Researcher: How does the starting nanobody sit on its target, the HTH CENPB-type domain of human Tigger transposable element-derived protein 2?

Target: KRKSMKSSTYEELDRVMIEWFNQQKTDGIPVSGTICAKQAKFFFDALGMEGDFNASSGWLTRFKQRHGIPKAA

Starting design: EVQLVESGGGLVQPGGSLTLSCAASGFTFIPNYMAWYRQAPGKKRELVAGVFIGGDTSYMDSVKGRFTISRDNAKNSVYLQMNSLRAEDTAVYYCAAIIFSPDSKQYWGQGTLVTVSS

Predicted starting complex, target first:
Amino acid sequence: KRKSMKSSTYEELDRVMIEWFNQQKTDGIPVSGTICAKQAKFFFDALGMEGDFNASSGWLTRFKQRHGIPKAA
Amino acid sequence: EVQLVESGGGLVQPGGSLTLSCAASGFTFIPNYMAWYRQAPGKKRELVAGVFIGGDTSYMDSVKGRFTISRDNAKNSVYLQMNSLRAEDTAVYYCAAIIFSPDSKQYWGQGTLVTVSS
């Protein structure tokens, strides 16, 4: 099974965000949608991703859904 | 108090190899993510490779298969093995570390110059 090593943009952002989210859970720190969006922007910039970060649209919604993060927050 | 110190840069011919090292000190916790970035003259700084605390790695496409990132959590150190070097790899290479928190923080070294002569 071959895994594509695309420029990696949202796949890499997802991986970093998962690791960050799991650390918050381990530390007992609640994660709201607002905190999630802030951290996603931070990692977007840190990973050198190009373009405008639109955390309110598709990717952030899917990330929150995959990980049980409340939509309203 | 927090320091990242890079070493291993230098002048190397095309096709050659170098190993970059970065030692991190002053951290209370093991960094969740450590990475190498590079910046060539007139270009934006770009992520070259990264490694998570658990060992998972990632690479920019142009270095995949040529560069290998690794880390030693006991020493808070990260390494970049660079093989098959090309003129386009000439840049200042920066070590970085990220500590995860609700307000994650990124820390930088001062950089080490790699020059690939042509």

Modeller: Both the structures and the binding outcomes are computed, not measured. With each chain numbered sequentially, the binder's Phe100 in CDR3 lies against the target's helical Val16, Glu19, Trp20, Gln23 and Phe43. Binder Ile98 meets target Phe42 and Phe43, while Phe52 in CDR2 covers target Arg15, Val16 and Glu19.

Researcher: Are tryptophan in place of the binder's Phe100, tyrosine in place of Ser101 and threonine in place of Pro102 likely to strengthen binding?

Modeller: Yes, that is the prediction, and this becomes the best design so far. The contacts don't explain it: these CDR3 positions lose touch with target Val16 and Ile29 and give up a backbone hydrogen bond to Trp20.

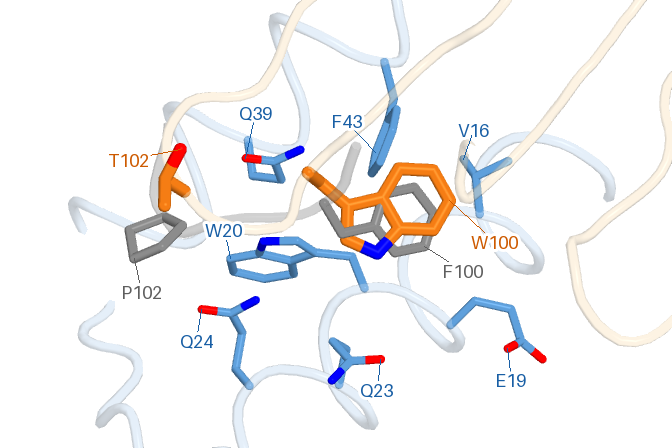
Tryptophan in place of Phe100 and threonine in place of Pro102 (old gray, new orange), with target Trp20 and Gln39 (blue). These views use one predicted model apiece and draw its polar contacts as dashes; the discussion ignores those that don't recur across predictions.

Researcher: How would you classify lysine in place of Phe52, valine in place of Ser104 and tryptophan in place of Lys105?

Modeller: Strongly affinity-reducing in the predictions, with no reliable pose. Lysine may be repelled by target Arg15, and valine lacks the hydroxyl that bonds to target Gln39.

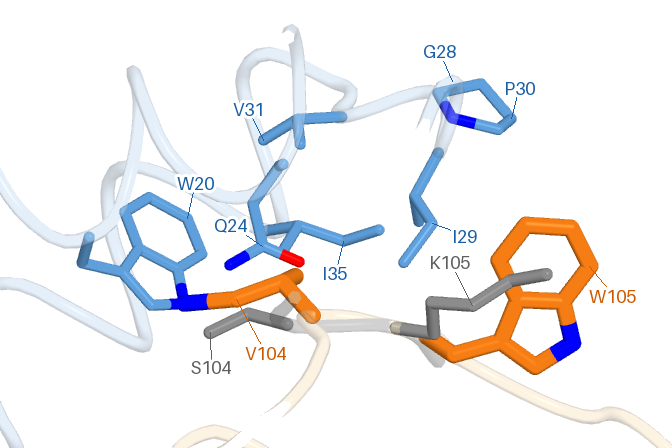
Valine in place of Ser104 and tryptophan in place of Lys105 near target Trp20 and Ile29, with the old binder overlaid on the new pose.

Researcher: Can leucine in place of Ile53, phenylalanine in place of Trp100, glycine in place of Tyr101 and valine in place of Gln106 be considered beneficial?

Modeller: No, they are predicted to be inconsequential. Phe100 trades target Gln23 for Val16, Gly101 bonds to target Trp20, and position 106 shifts from target Ala46 to Phe42. Position 53 stays outside the interface.

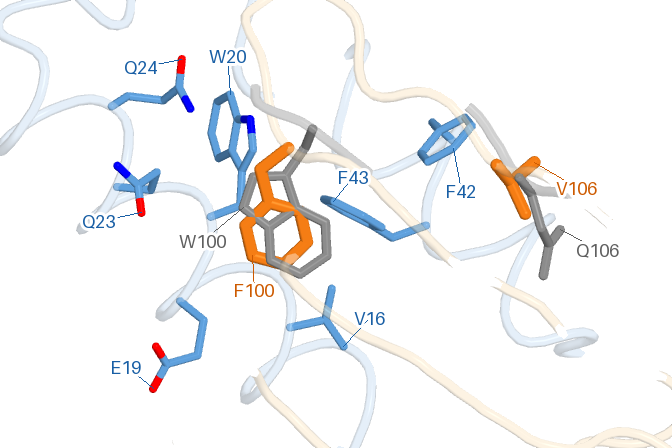
Phenylalanine in place of Trp100 and valine in place of Gln106, with target Trp20 and Phe42.

Researcher: Would a candidate with lysine in place of Ser58 and serine in place of Trp100 be preferred?

Modeller: No, the best design so far is predicted to bind far better. No convincing complex forms, perhaps because serine cannot cover target Trp20 and Phe43, and Ser58's hydrogen bond to target Glu12 is sacrificed.

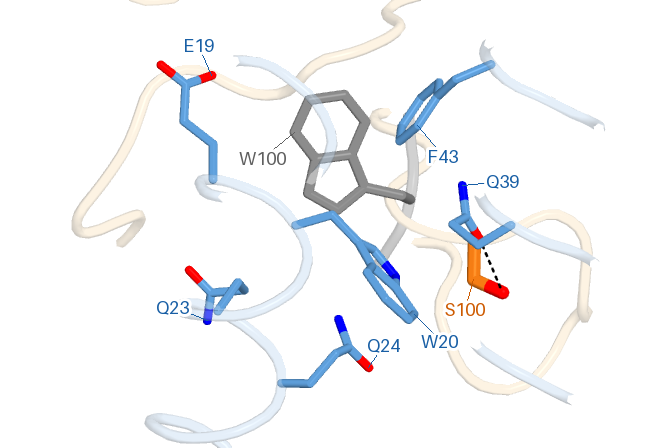
Serine in place of Trp100, with target Trp20 and Phe43.

Researcher: Would arginine in place of Phe52, glutamine in place of Asp56, methionine in place of Trp100 and valine in place of Gln106 hurt binding?

Modeller: Yes, they are predicted to hurt badly, leaving the placement uncertain. Losing both aromatic side chains may outweigh any relief of repulsion between binder Asp56 and target Glu19.

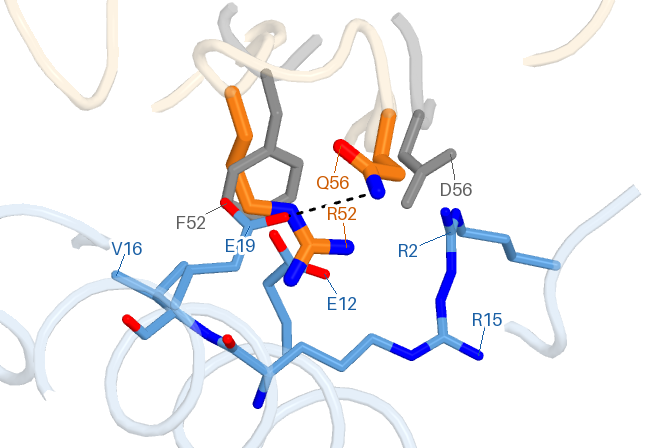
Arginine in place of Phe52 and glutamine in place of Asp56, with target Arg15 and Glu19.

Researcher: Is the binder improved by leucine in place of Met34, glycine in place of Asp56, phenylalanine in place of Trp100 and leucine in place of Gln106?

Modeller: It appears not; predicted binding hardly changes. Gly56 removes a negative charge near target Glu19, Phe100 adds a backbone bond to target Gln24, and Leu106 reaches target Phe42. Lost hydrogen bonds to target Glu12 may offset this. Position 34 makes no lasting contact.

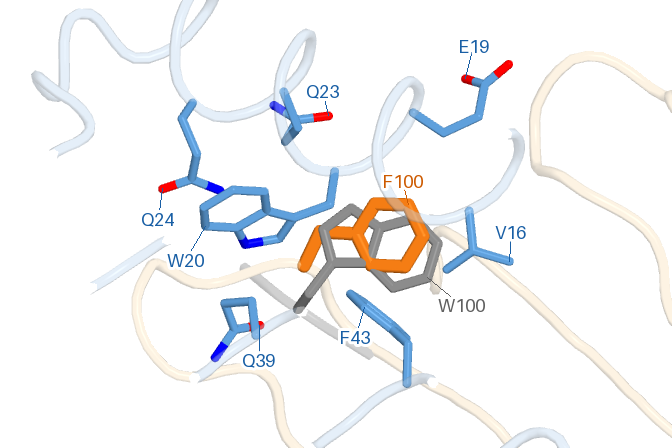
Phenylalanine in place of Trp100, with target Trp20 and Gln24.

Researcher: Are valine in place of Tyr33, glycine in place of Ile98 and tryptophan in place of Lys105 likely to strengthen binding?

Modeller: No, they are expected to weaken it greatly, and the pose is unresolved. Valine cannot reproduce the hydrogen bond from CDR1's Tyr33 to target Glu12, and glycine offers target Phe42 no side chain. Either loss could matter.

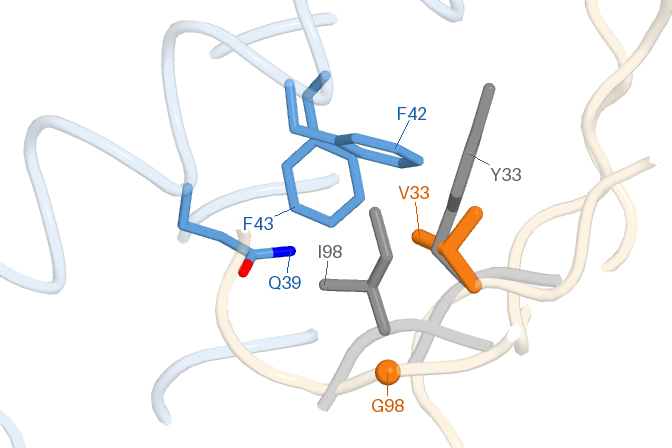
Valine in place of Tyr33 and glycine in place of Ile98, with target Phe42 and Phe43 and the old binder overlaid on the new pose.

Researcher: How would you classify tyrosine in place of Phe52, tyrosine in place of Lys105 and valine in place of Gln106?

Modeller: Affinity-reducing, as modelled. Tyr52 hydrogen-bonds to target Glu12 and the Val16 backbone but leaves Arg15. Val106 adds target Phe42, which position 105 still only grazes. Binder Tyr33 and Trp100 lose some packing, so the new bonds may come at the expense of fit.

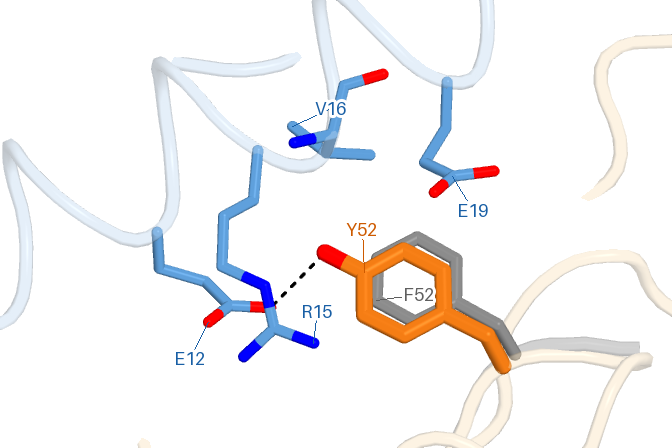
Tyrosine in place of Phe52, with target Glu12, Arg15 and Val16.

Researcher: Can valine in place of Ile99 and phenylalanine in place of Trp100 be considered beneficial?

Modeller: No, they are predicted to be highly detrimental, with no dependable pose. Contacts offer no explanation, since Ile99 has no steady target partner. Phe100 is tolerated in other candidates, so Ile99 may support the loop's shape.

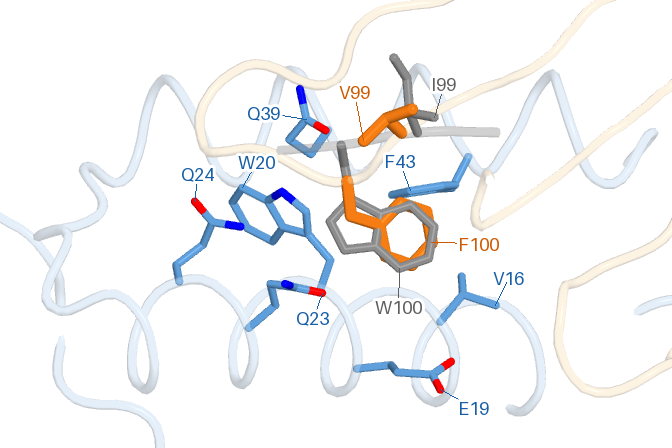
Valine in place of Ile99 and phenylalanine in place of Trp100, with target Trp20 and Phe43.

Researcher: Would serine in place of Phe52, phenylalanine in place of Trp100 and methionine in place of Gln106 be preferred?

Modeller: No, the best design so far is expected to bind better. Phe100 gains target Val16 and Met106 gains target Phe42, but Ser52 replaces broad ring packing with a hydrogen bond to target Glu19, probably a poor exchange.

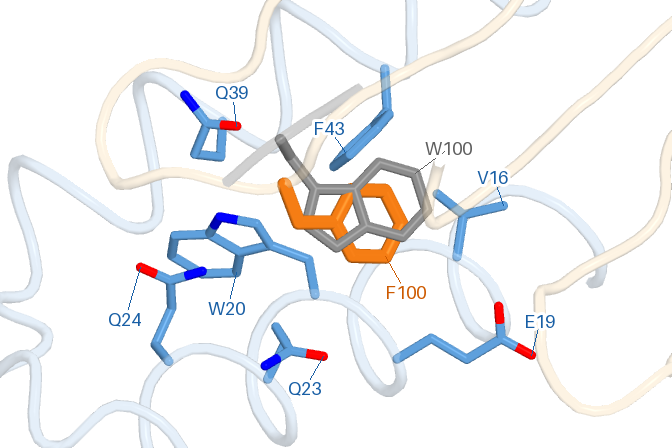
Phenylalanine in place of Trp100, with target Val16 and Trp20.

Researcher: Would serine in place of Phe52, phenylalanine in place of Trp100, proline in place of Thr102 and leucine in place of Gln106 hurt?

Modeller: Yes, they are predicted to hurt. Ser52 bonds to target Glu19 but abandons Arg15 and Val16, again a plausible cost. Phe100 loses target Glu19, Leu106 moves to target Phe42, and position 102 remains unengaged.

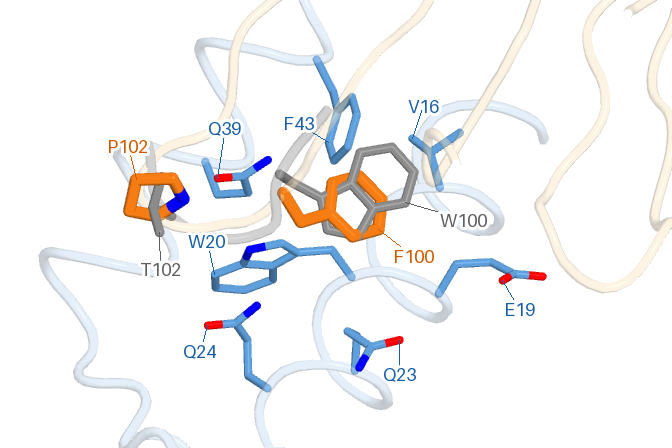
Phenylalanine in place of Trp100 and proline in place of Thr102, with target Trp20 and Gln39.

Researcher: Is the binder improved by aspartate in place of Phe52, phenylalanine in place of both Ser58 and Trp100, and methionine in place of Gln106?

Modeller: It appears not; predicted binding worsens sharply, without a settled pose. Aspartate may repel target Glu19, and Phe58 cannot keep serine's bond to target Glu12.

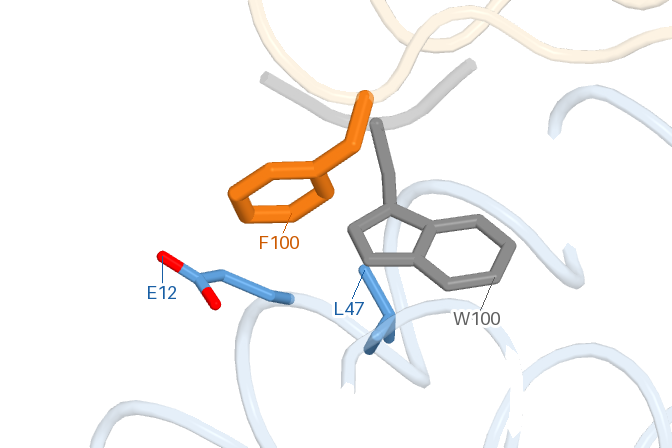
Phenylalanine in place of Trp100 near target Glu12 and Leu47, with the old binder overlaid on the new pose.

Researcher: Are phenylalanine in place of Trp100 and serine in place of Tyr101 likely to strengthen binding?

Modeller: Yes, predicted binding improves, making this the best design so far. Phe100 regains target Val16, and Ser101 its backbone bond to target Trp20. Thr102 now rests on target Ile35 and bonds through its backbone to Gln39. It is the only remaining difference from the start, which suggests that threonine suits this loop better than rigid proline, whose backbone cannot donate a hydrogen bond.

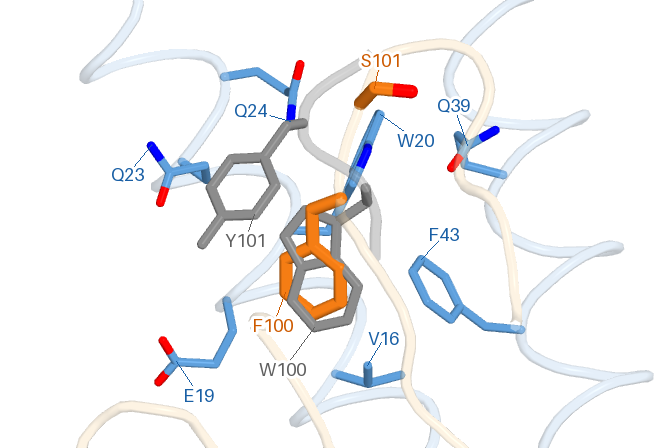
Phenylalanine in place of Trp100 and serine in place of Tyr101, with target Val16 and Trp20.

Researcher: How would you classify leucine in place of Phe100, serine in place of Thr102 and glycine in place of Ser104?

Modeller: Strongly affinity-reducing by prediction, with no trustworthy placement. Smaller side chains probably thin the packing on target Trp20, Ile35 and Phe42, and glycine removes a hydroxyl that bonds to target Gln39.

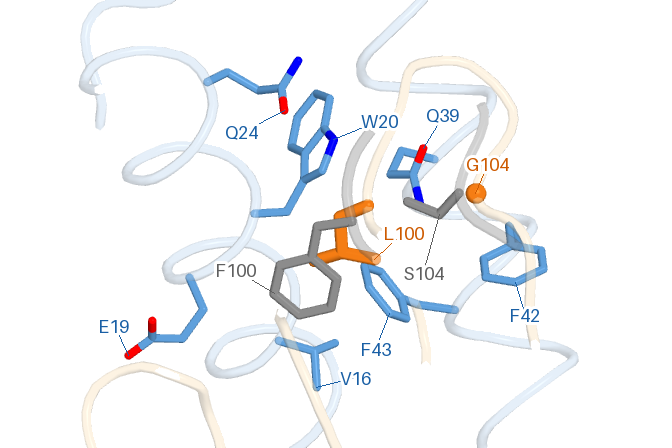
Leucine in place of Phe100 and glycine in place of Ser104, with target Trp20, Gln39 and Phe42.

Researcher: Can serine in place of Phe29, tyrosine in place of Phe52, aspartate in place of Gly54 and leucine in place of Gln106 be considered beneficial?

Modeller: Yes, they are predicted to be beneficial, and all carry forward. Tyr52 keeps the ring's packing, this time including target Arg15, which gains a salt bridge with binder Asp56. Leu106 offers target Phe42 a more hydrophobic partner. Position 29 stays off the interface, and Asp54 sits near the like-charged target Glu19. No single mutation can take the credit.

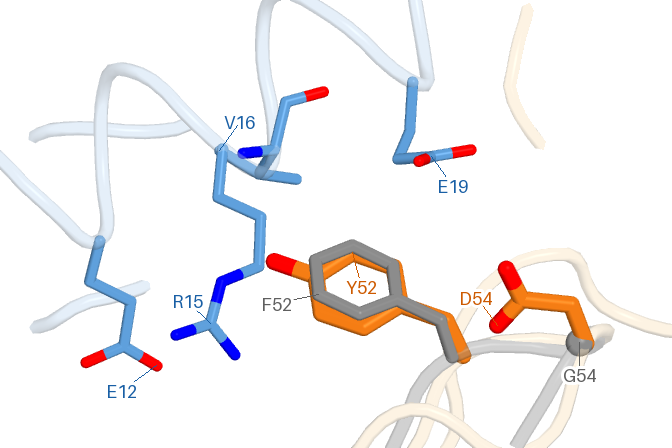
Tyrosine in place of Phe52 and aspartate in place of Gly54, with target Arg15 and Glu19.

Researcher: Would leucine in place of Tyr52, serine in place of Asp56, alanine in place of Thr57 and proline in place of Thr102 be preferred?

Modeller: No, the best design so far is predicted to bind better. At target Arg15, Ser56 swaps the salt bridge for hydrogen bonds and Ala57 loses the backbone bond. Leu52 misses target Val16, and Pro102 releases target Ile35 and Gln39. Any of these may contribute.

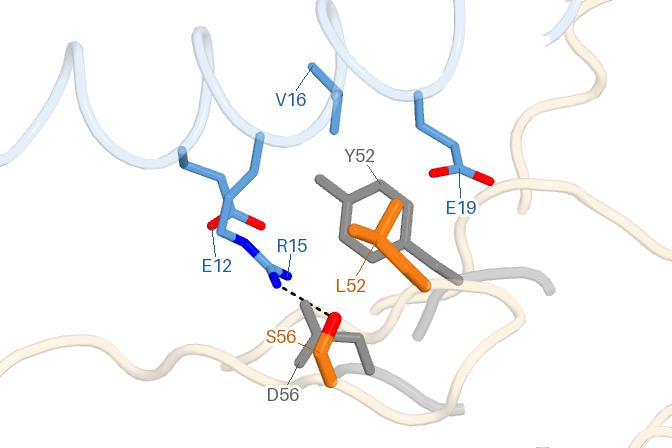
Leucine in place of Tyr52 and serine in place of Asp56, with target Arg15 and Val16.

Researcher: Would asparagine in place of Thr57 and isoleucine in place of Phe100 hurt?

Modeller: Yes, they are predicted to hurt severely, and no clear pose emerges. Branched isoleucine may fit poorly against target Trp20 and Phe43, while asparagine could disturb the backbone bond to target Arg15.

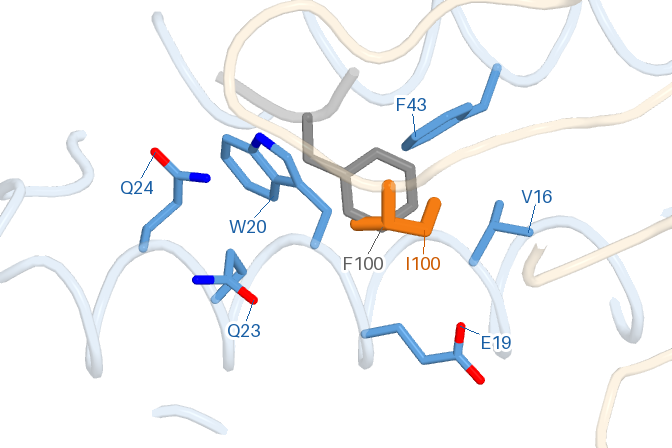
Isoleucine in place of Phe100, with target Trp20 and Phe43.

Researcher: Which design is best overall?

Modeller: The one carrying Ser29, Tyr52, Asp54, Thr102 and Leu106. It is predicted to bind far better than the start, with moderate confidence in its interface.

Final design: EVQLVESGGGLVQPGGSLTLSCAASGFTSIPNYMAWYRQAPGKKRELVAGVYIDGDTSYMDSVKGRFTISRDNAKNSVYLQMNSLRAEDTAVYYCAAIIFSTDSKLYWGQGTLVTVSS

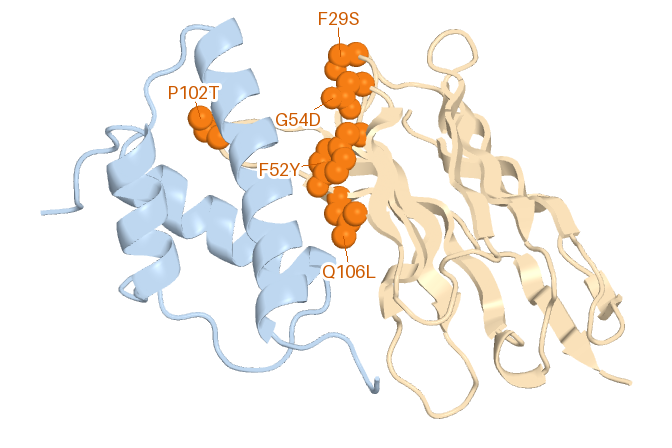
The final complex, with the target pale blue, the binder pale orange and side chains differing from the start as orange spheres.

Researcher: What does this target want from a binder?

Modeller: The predictions favor aromatic rings at binder position 52, over target Arg15, Val16 and Glu19, and at position 100, against target Trp20 and Phe43. They favor threonine at 102 beside target Ile35 and Gln39. In the preferred design, hydrophobic Ile98 and Leu106 cover target Phe42, Ser104 hydrogen-bonds to target Gln39, and Asp56 and Asp103 pair with target Arg15 and Lys38, respectively.

Although the mutations come in groups, the predictions argue against non-aromatic residues at binder positions 52 or 100, shrinking Ile98 or Ile99, and removing the hydroxyl of Ser58 or Ser104.